Target: single-stranded DNA-binding protein from Butyricimonas, possibly one domain of it: MITLEIIGNIGADATIKDINGQKYISFSMANTDTYTTNTGERKETTTWVSCLKKGESSISQYLKKGTQVFVRGSMSINMYDYKGQKTAGINVNVREIFLCSSSKKADPSTSENNNNAPY
First parent, a nanobody (residues in both chains are numbered sequentially): QVQLQESGGGLVQAGGSLRLSCAASGNTSDLFLMGWYRQAPGKEREFVAAIDYDGDTIYADSVKGRFTISRDNAKNTVYLQMNSLKPEDTAVYYCASIFTDYWGQGTQVTVSS

Computed backbone of the complex, before any changes:
Amino acid sequence: MITLEIIGNIGADATIKDINGQKYISFSMANTDTYTTNTGERKETTTWVSCLKKGESSISQYLKKGTQVFVRGSMSINMYDYKGQKTAGINVNVREIFLCSSSKKADPSTSENNNNAPY
Amino acid sequence: QVQLQESGGGLVQAGGSLRLSCAASGNTSDLFLMGWYRQAPGKEREFVAAIDYDGDTIYADSVKGRFTISRDNAKNTVYLQMNSLKPEDTAVYYCASIFTDYWGQGTQVTVSS
Repeated sequence: MITLEIIGNIGADATIKDINGQKYISFSMANTDTYTTNTGERKETTTWVSCLKKGESSISQYLKKGTQVFVRGSMSINMYDYKGQKTAGINVNVREIFLCSSSKKADPSTSENNNNAPY
Repeated sequence: QVQLQESGGGLVQAGGSLRLSCAASGNTSDLFLMGWYRQAPGKEREFVAAIDYDGDTIYADSVKGRFTISRDNAKNTVYLQMNSLKPEDTAVYYCASIFTDYWGQGTQVTVSS
């Protein structure tokens, strides 16, 4: 088993299908890594991953375009030709998925627990 | 953009076996969940089997234990091994890429009693 962990943003709203009583959730996501070269030039590297999750999950209602998520699962690679160029497709059977929280701010249900809700 | 081509159909006697193949070509970046469906004359298209990239499978109850779906990811090809065929298995069999809604043209399977 080869495991992939990725943090990134969902590319389009997830699609859900029921196939013979088994629910599947499909989405793509992108990780963008930004770095600065020795000469001061900014570079970005974007990696796209196709994700399939088996089973029902309440998280599915939140898997909208642009949502930041952490995904861990079994990785596979398929090779295909795109415009005459061999291209690798990276695929993950999702075992774990979490919404990435931006910060713990005014969650109405927990405001009192903060005692003083800064900001 | 993706073409799915089935092969391996034909005429076979009850109790016999056939192996269907589905070759995918073109921009095949999203073939995560592949499946076989079938449609008999006058009936709705029905699910037969599906397989993901990890080789995890699901089957319709009517074919469990008789049919085996498999895939060769290096060849972008999916297979359906059909054993112990019955006249009720007579149909046009379609290969599908389930989440991208690509379909093959179908291959006829006819099982004579």

All structures here are computed, and every gain or loss in binding is a prediction, not a measurement.

## Mutant 1: L33A

What happens when Leu33, in CDR1 of the binder, is cut back to alanine?

Result: L33A is predicted to be severely damaging, so the parent stays. In the parent, Leu33 packs against the target's Tyr24. The model offers no trustworthy placement for Ala33, so its new contacts cannot be read. A likely reason is size: alanine has little nonpolar surface to offer Tyr24.

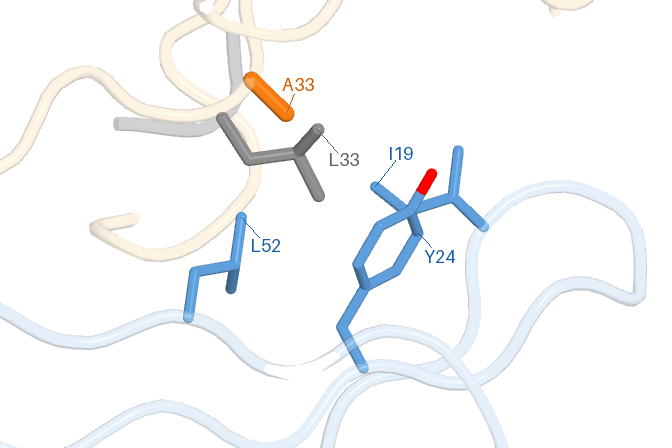
L33A, with the old side chain in gray, the new one in orange, and the target's Ile19, Tyr24 and Leu52 in blue. In every panel, a dashed line is a polar contact in that particular model; the text follows the consensus of the predictions, so the two can differ.

## Mutant 2: S29D

Can Ser29, also in CDR1, take on a negative charge as aspartate?

Result: Predicted affinity falls, and the parent is kept. Ser29 lies against the target's Tyr80, and Asp29 stays there without gaining a polar partner. The contacts alone do not explain the loss; one plausible inference is that a charge gains little beside an aromatic ring.

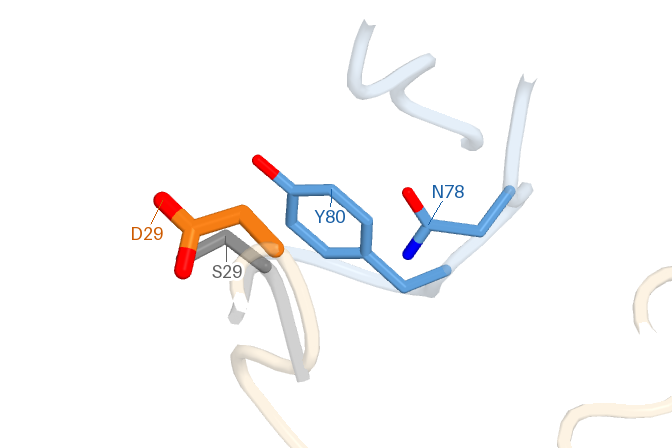
S29D beside the target's Asn78 and Tyr80.

## Mutant 3: S29T

At the same position, what does threonine do? It keeps serine's hydroxyl and adds a methyl group.

Result: S29T is expected to reduce affinity by a large margin, so it is not carried forward. Thr29 still touches the target's Tyr80. Nearby, the binder's Asn27 also reaches Tyr80 and Thr28 gains a hydrogen bond to Asn78, while Tyr53 trades its hydrogen bond to Asn78 for packing on Ser76. This mixture of gains and losses does not account for so large a drop.

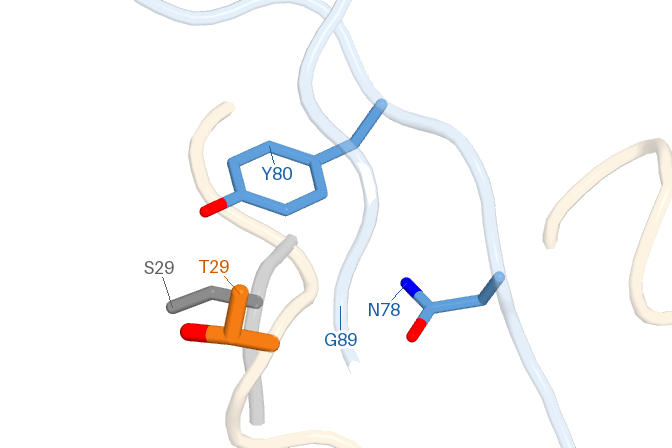
S29T near the target's Asn78, Tyr80 and Gly89.

## Mutant 4: L33F

If alanine makes position 33 smaller, what does the larger, aromatic phenylalanine do there?

Result: Predicted affinity drops steeply, and Leu33 remains in the parent. Phe33 touches more of the target than leucine did, reaching Ile19 and Leu52 as well as Tyr24. Elsewhere, though, the binder's Asp52 loses its hydrogen bond to Asn93, and Tyr53 loses the one to Asn78. Perhaps the bulkier ring fits only at the expense of these neighbors.

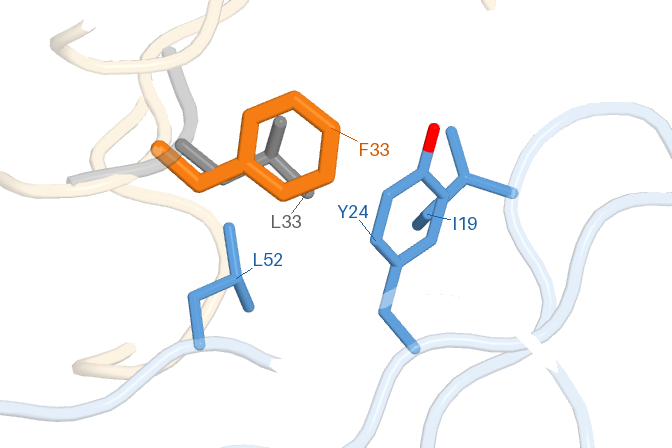
L33F with the target's Ile19, Tyr24 and Leu52.

## Mutant 5: I58Y

Ile58 sits in CDR2. Would tyrosine, larger and carrying a hydroxyl, serve better?

Result: I58Y is predicted to be strongly damaging, and the parent is unchanged. Ile58 packs on the target's Gln22. Tyr58 has no dependable modelled position, so there is no new contact to interpret. The added bulk may simply be hard to accommodate.

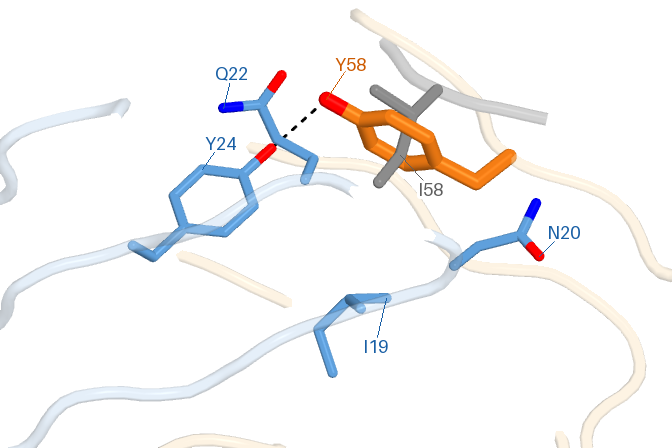
I58Y and the target's Ile19, Asn20, Gln22 and Tyr24.

## Mutant 6: Y53Q

What if Tyr53 in CDR2 becomes glutamine, which is polar but not aromatic?

Result: This mutation is expected to reduce affinity, so Tyr53 stays. The tyrosine hydrogen-bonds to the target's Asn78 and packs on Asn78 and Asn91. Gln53 turns to Asn93 instead, bonding to it and packing on it, while the binder's Phe32 loses its own contact with Asn93. A reasonable inference is that the new hydrogen bond does not repay the lost nonpolar surface.

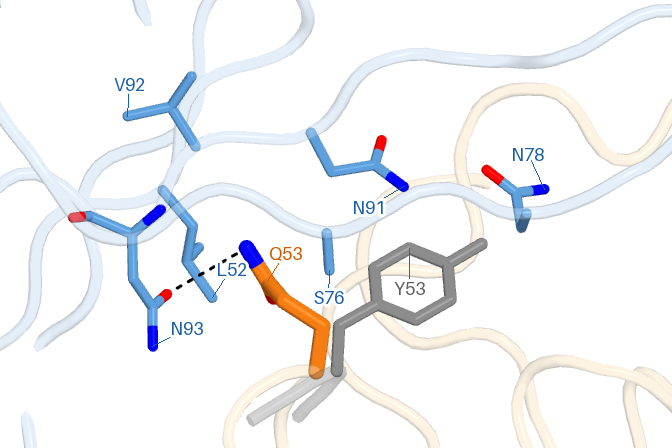
Y53Q among the target's Leu52, Ser76, Asn78, Asn91, Val92 and Asn93.

## Mutant 7: F32M

Phe32 is a CDR1 residue. Does it need its aromatic ring, or will flexible, nonpolar methionine do?

Result: F32M is predicted to be advantageous and becomes part of the new parent. Met32 covers the same target residues as Phe32: Ser50, Cys51, Leu52, Asn91, Val92 and Asn93. In addition, the binder's Asn27 now packs on Tyr80, and Asp54 gains a hydrogen bond to Ser74. The ring therefore seems dispensable, although the contacts at position 32 itself do not show why methionine is better.

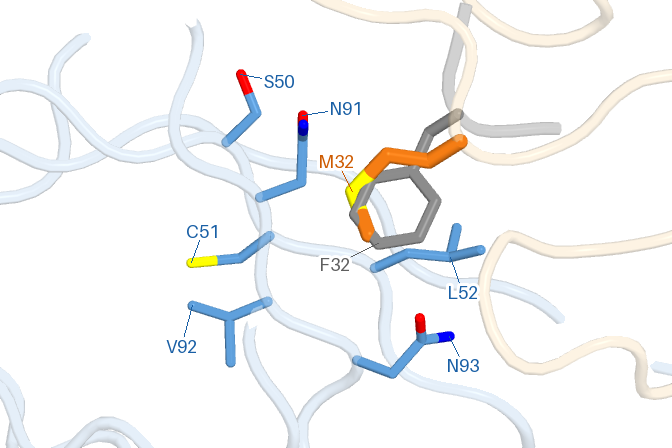
F32M over the target's Ser50, Cys51, Leu52, Asn91, Val92 and Asn93.

## Mutant 8: D30F, L33I, D54K

Three mutations arrive together: D30F and L33I in CDR1, and D54K in CDR2. How does the set fare?

Result: Predicted affinity falls sharply, and the whole set is dropped. In the parent, Asp30 packs on the target's Ser50, Leu33 on Tyr24, and Asp54 on Asn93, with a hydrogen bond to Ser74. None of the three replacements has a reliable modelled position. D54K reverses a charge, which might disturb those polar contacts, but this mutant cannot divide the blame.

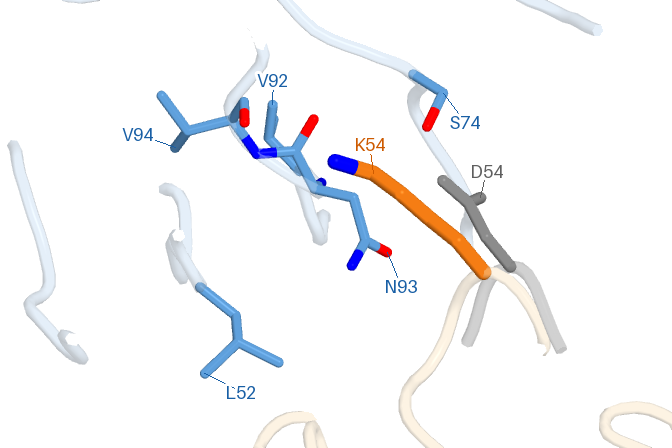
D54K, laid onto the earlier design's pose, near the target's Leu52, Ser74, Val92, Asn93 and Val94.

## Mutant 9: T28I

Thr28 is in CDR1. What follows if its hydroxyl is exchanged for isoleucine's purely nonpolar side chain?

Result: T28I is expected to reduce affinity, and the parent holds. Thr28 hydrogen-bonds to the target's Asn78 through both its backbone and its side chain. Ile28 makes neither bond, packing instead on Asn78, Gly89 and Asn91. The binder's Asp101 gains a salt bridge with Lys17, but Ser29 leaves Tyr80 and Met32 leaves Val92 and Asn93. Losing the bonds to Asn78 probably contributes.

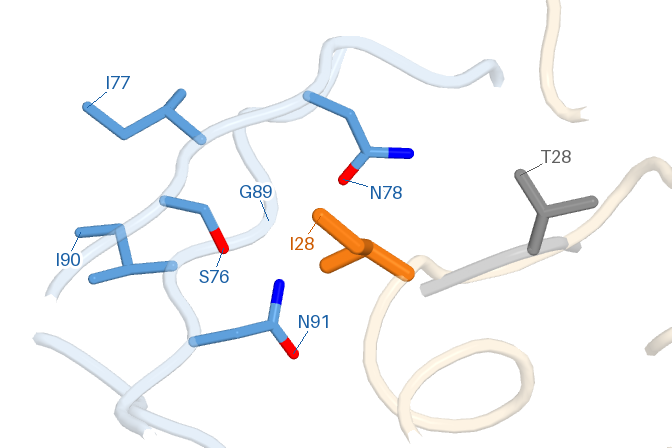
T28I, with the old binder laid onto the new pose, near the target's Ser76, Ile77, Asn78, Gly89, Ile90 and Asn91.

## Mutant 10: L33I

Isoleucine has the same atoms as leucine, branched differently. Is it an acceptable stand-in at position 33?

Result: Predicted affinity falls by a wide margin, so leucine stays. Ile33 keeps the contact with the target's Tyr24 and adds Ile19, and the binder's Ile58 gains Asn20. The one listed loss is Met32's contact with Asn93. These changes do not explain the size of the penalty; position 33 may be sensitive to side-chain shape as well as size.

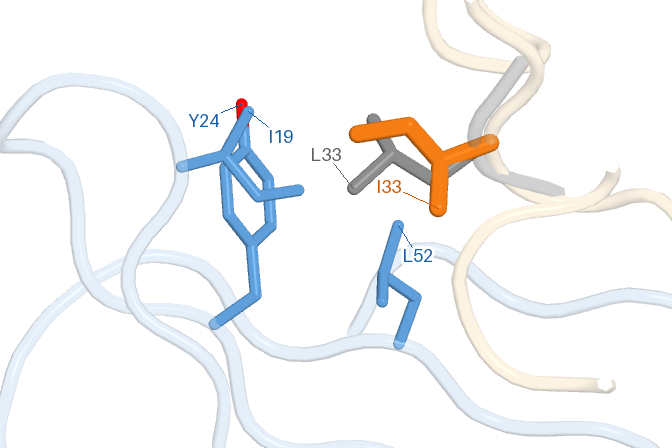
L33I with the target's Ile19, Tyr24 and Leu52.

## Mutant 11: L33V

And valine, which is nonpolar but shorter than leucine?

Result: L33V is predicted to be highly damaging, and the parent stands. Val33 gives up the target's Tyr24 and packs on Leu52. Asp30 gains a hydrogen bond to Ser50 and Tyr53 gains one to the backbone of Asn78, but Met32 loses Val92 and Asn93, and Tyr53 loses Asn91. Valine is probably too short to replace leucine's contact with Tyr24.

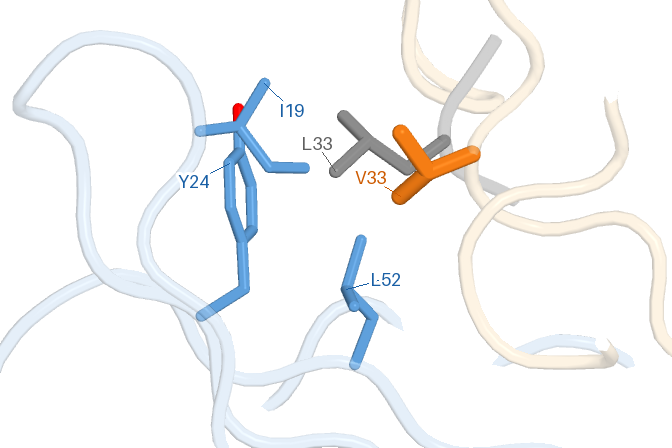
L33V with the target's Ile19, Tyr24 and Leu52.

## Mutant 12: T28L, D30N, Y53I

Another set of three: T28L and D30N in CDR1, with Y53I in CDR2. What do they do in combination?

Result: The combination is expected to enhance affinity, and all three mutations enter the new parent. Leu28 keeps the backbone hydrogen bond to the target's Asn78, loses the side-chain one, and packs on Tyr80. Asn30 only lightly meets Ser26 and Ser50. Ile53 keeps Asn91 but leaves Asn78. The binder's Ser29 gains a backbone hydrogen bond to Ser50, and Asp101 a salt bridge with Lys17. No single mutation can be credited.

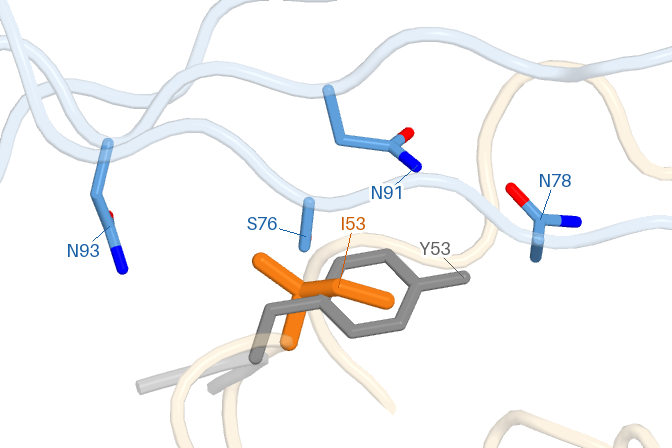
Y53I near the target's Ser76, Asn78, Asn91 and Asn93.

## Mutant 13: M32Y, I58E, D101E

Here M32Y in CDR1, I58E in CDR2 and D101E in CDR3 change at once. Does the parent gain or lose?

Result: It loses heavily in predicted affinity, and none of the three is kept. Tyr32 leaves the target's Ser50 and Cys51 but hydrogen-bonds to the backbone of Asn93. Glu58 exchanges packing on Ile19 for a salt bridge with Lys54, and Glu101 preserves the salt bridge with Lys17. The new polar contacts evidently do not rescue the set, and the harm cannot be assigned to one mutation.

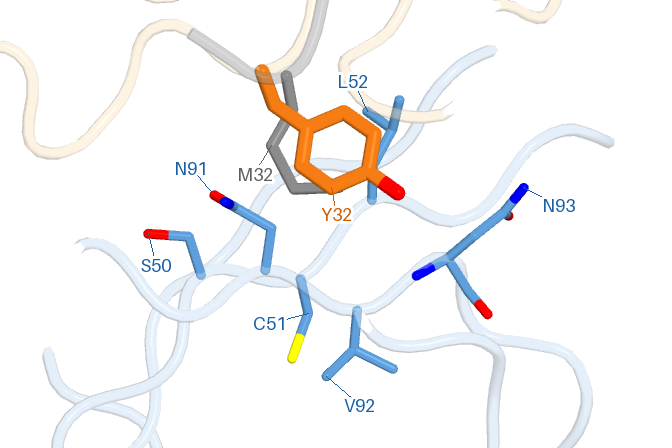
M32Y over the target's Ser50, Cys51, Leu52, Asn91, Val92 and Asn93.

## Mutant 14: Y59I

Tyr59 lies at the end of CDR2. How much does its aromatic side chain matter?

Result: Y59I is predicted to be tolerated, with affinity essentially unchanged; the parent keeps Tyr59. Tyr59 meets the target's Asn20 through a backbone hydrogen bond, and Ile59 has only a faint contact there. The neighboring Ile58 shifts from Ile19 to Asn20, Gln22 and Tyr24. Since the original bond came from the backbone, the side chain probably contributes little.

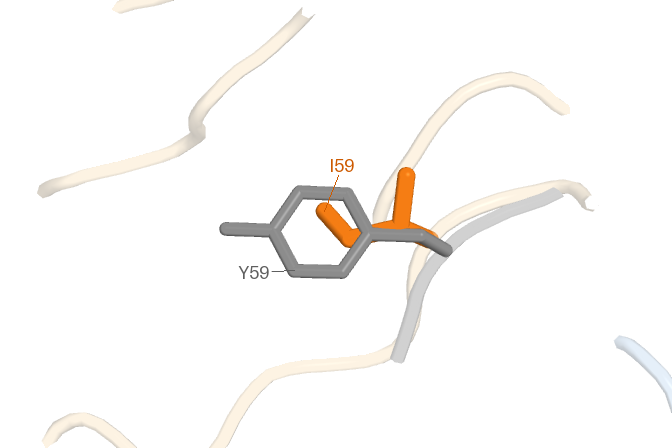
Y59I, with no target residue close enough to be drawn.

## Mutant 15: M32V

Position 32 again: what does the shorter, branched valine do in place of methionine?

Result: Predicted affinity rises, and M32V joins the parent. Val32 still packs on the target's Ser50, Leu52 and Asn91, but no longer on Cys51, Val92 or Asn93. Around it, the backbone of Leu31 hydrogen-bonds to Asn91, Leu33 adds Leu52, and Ile53 adds Met75, while Phe99 loses Ile16. A compact side chain may let its neighbors settle better.

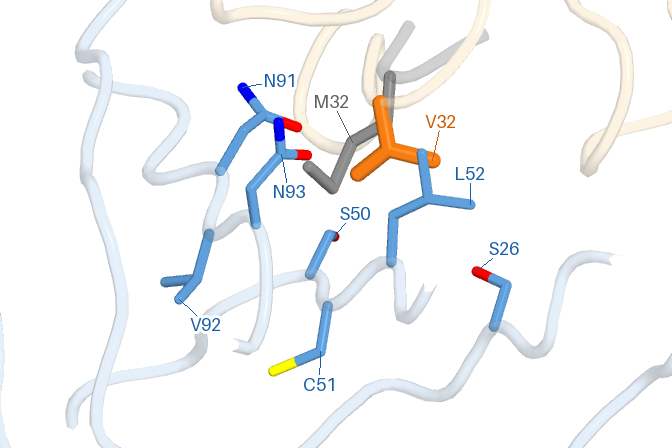
M32V with the target's Ser26, Ser50, Cys51, Leu52, Asn91, Val92 and Asn93.

## Mutant 16: V32Y

Now tyrosine is tried at position 32 by itself. Can it improve on valine?

Result: V32Y is predicted to be very damaging, so valine remains. Tyr32 packs on the target's Leu52, Asn91, Val92 and Asn93 and hydrogen-bonds to the backbone of Asn93, but it leaves Ser50. The binder's Asn30 also loses Ser50, Leu31 its backbone bond to Asn91, and Leu33 its contact with Leu52. Tyrosine's bulk probably displaces these neighbors.

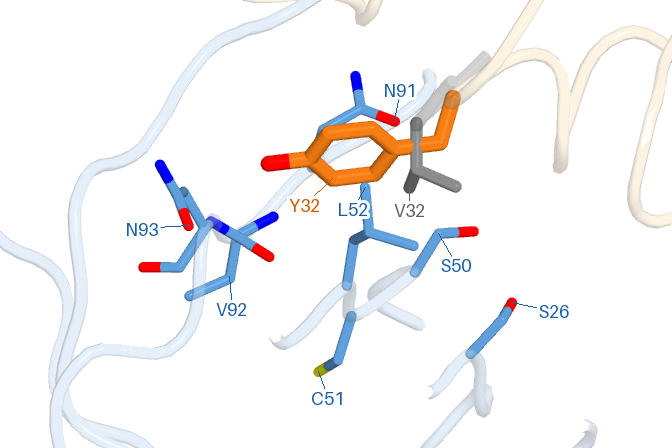
V32Y with the target's Ser26, Ser50, Cys51, Leu52, Asn91, Val92 and Asn93.

## Mutant 17: V32Y, L33F, I53Y

Might tyrosine at 32 work if V32Y is joined by L33F and I53Y?

Result: Again a large fall in predicted affinity, and the parent is retained. Phe33 adds the target's Ile19 to Tyr24 and Leu52. Tyr53 moves from Met75, Ser76, Asn91, Val92 and Asn93 to Ile77 and Asn78. Hydrogen bonds made by Leu31, Asp52 and Asp54 disappear. V32Y was damaging alone, as was L33F in an earlier parent, so the outcome is consistent; the share due to I53Y is unknown.

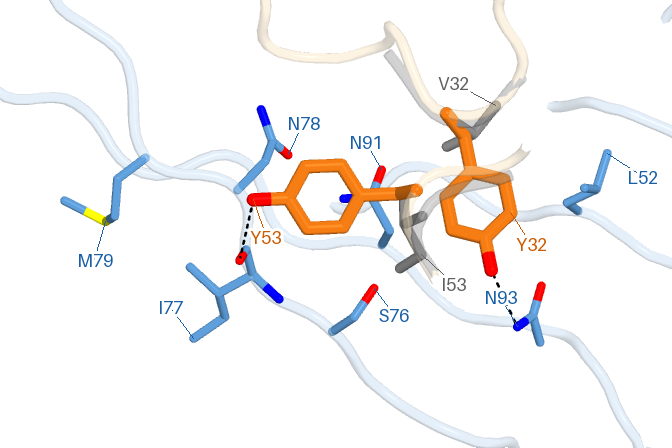
I53Y and V32Y, with the old binder laid onto the new pose, near the target's Leu52, Ser76, Ile77, Asn78, Met79, Asn91 and Asn93.

## The final design

The best design overall is the parent set by M32V. It carries T28L, D30N, F32V and Y53I relative to the start, and its predicted affinity is far higher.

Final design: QVQLQESGGGLVQAGGSLRLSCAASGNLSNLVLMGWYRQAPGKEREFVAAIDIDGDTIYADSVKGRFTISRDNAKNTVYLQMNSLKPEDTAVYYCASIFTDYWGQGTQVTVSS

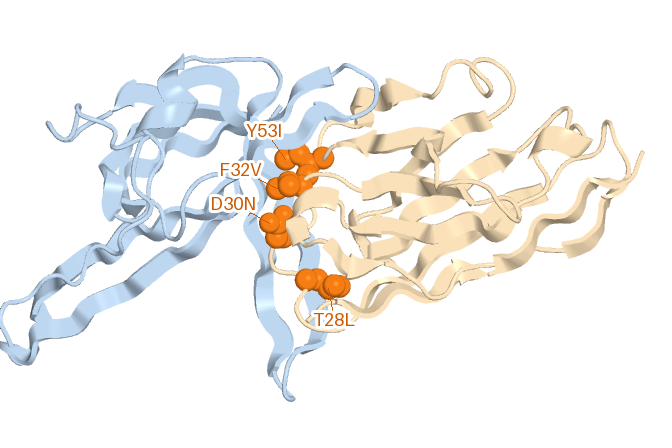
The whole final complex, with the target in pale blue, the binder in pale orange, and the side chains that differ from the start as orange spheres.

## What this target wants from a binder

The predictions favor a nonpolar center in CDR1. Position 33 wants leucine, beside the target's Tyr24 and Leu52: alanine, valine, isoleucine and phenylalanine all cost heavily. Position 32 wants a compact, nonpolar side chain. Methionine improves on phenylalanine and valine on methionine, whereas tyrosine fails.

In CDR2, isoleucine at 58 is favored over tyrosine, and glutamate there appears only in a failed set. At 53, glutamine is worse than tyrosine; isoleucine looks suitable, but it arrived with other mutations. Position 59 seems forgiving.

Around the edge, serine at 29 is preferred to aspartate or threonine. At 28, leucine came in with a successful set, while isoleucine alone did harm, so a nonpolar side chain is no guarantee; keeping the backbone bond to Asn78 may matter. Asn30 shares that same uncertainty.

Acidic residues suit some polar spots: Asp54 bonds to Ser74 and Asn93, and Asp101 pairs with Lys17. Phe99, packed among Thr15, Lys17, Tyr24, Ser26 and Leu52, also looks important, though it was never varied. Above all, the predictions advise against bulk at 32 and 33, and against assuming that an added contact means stronger binding.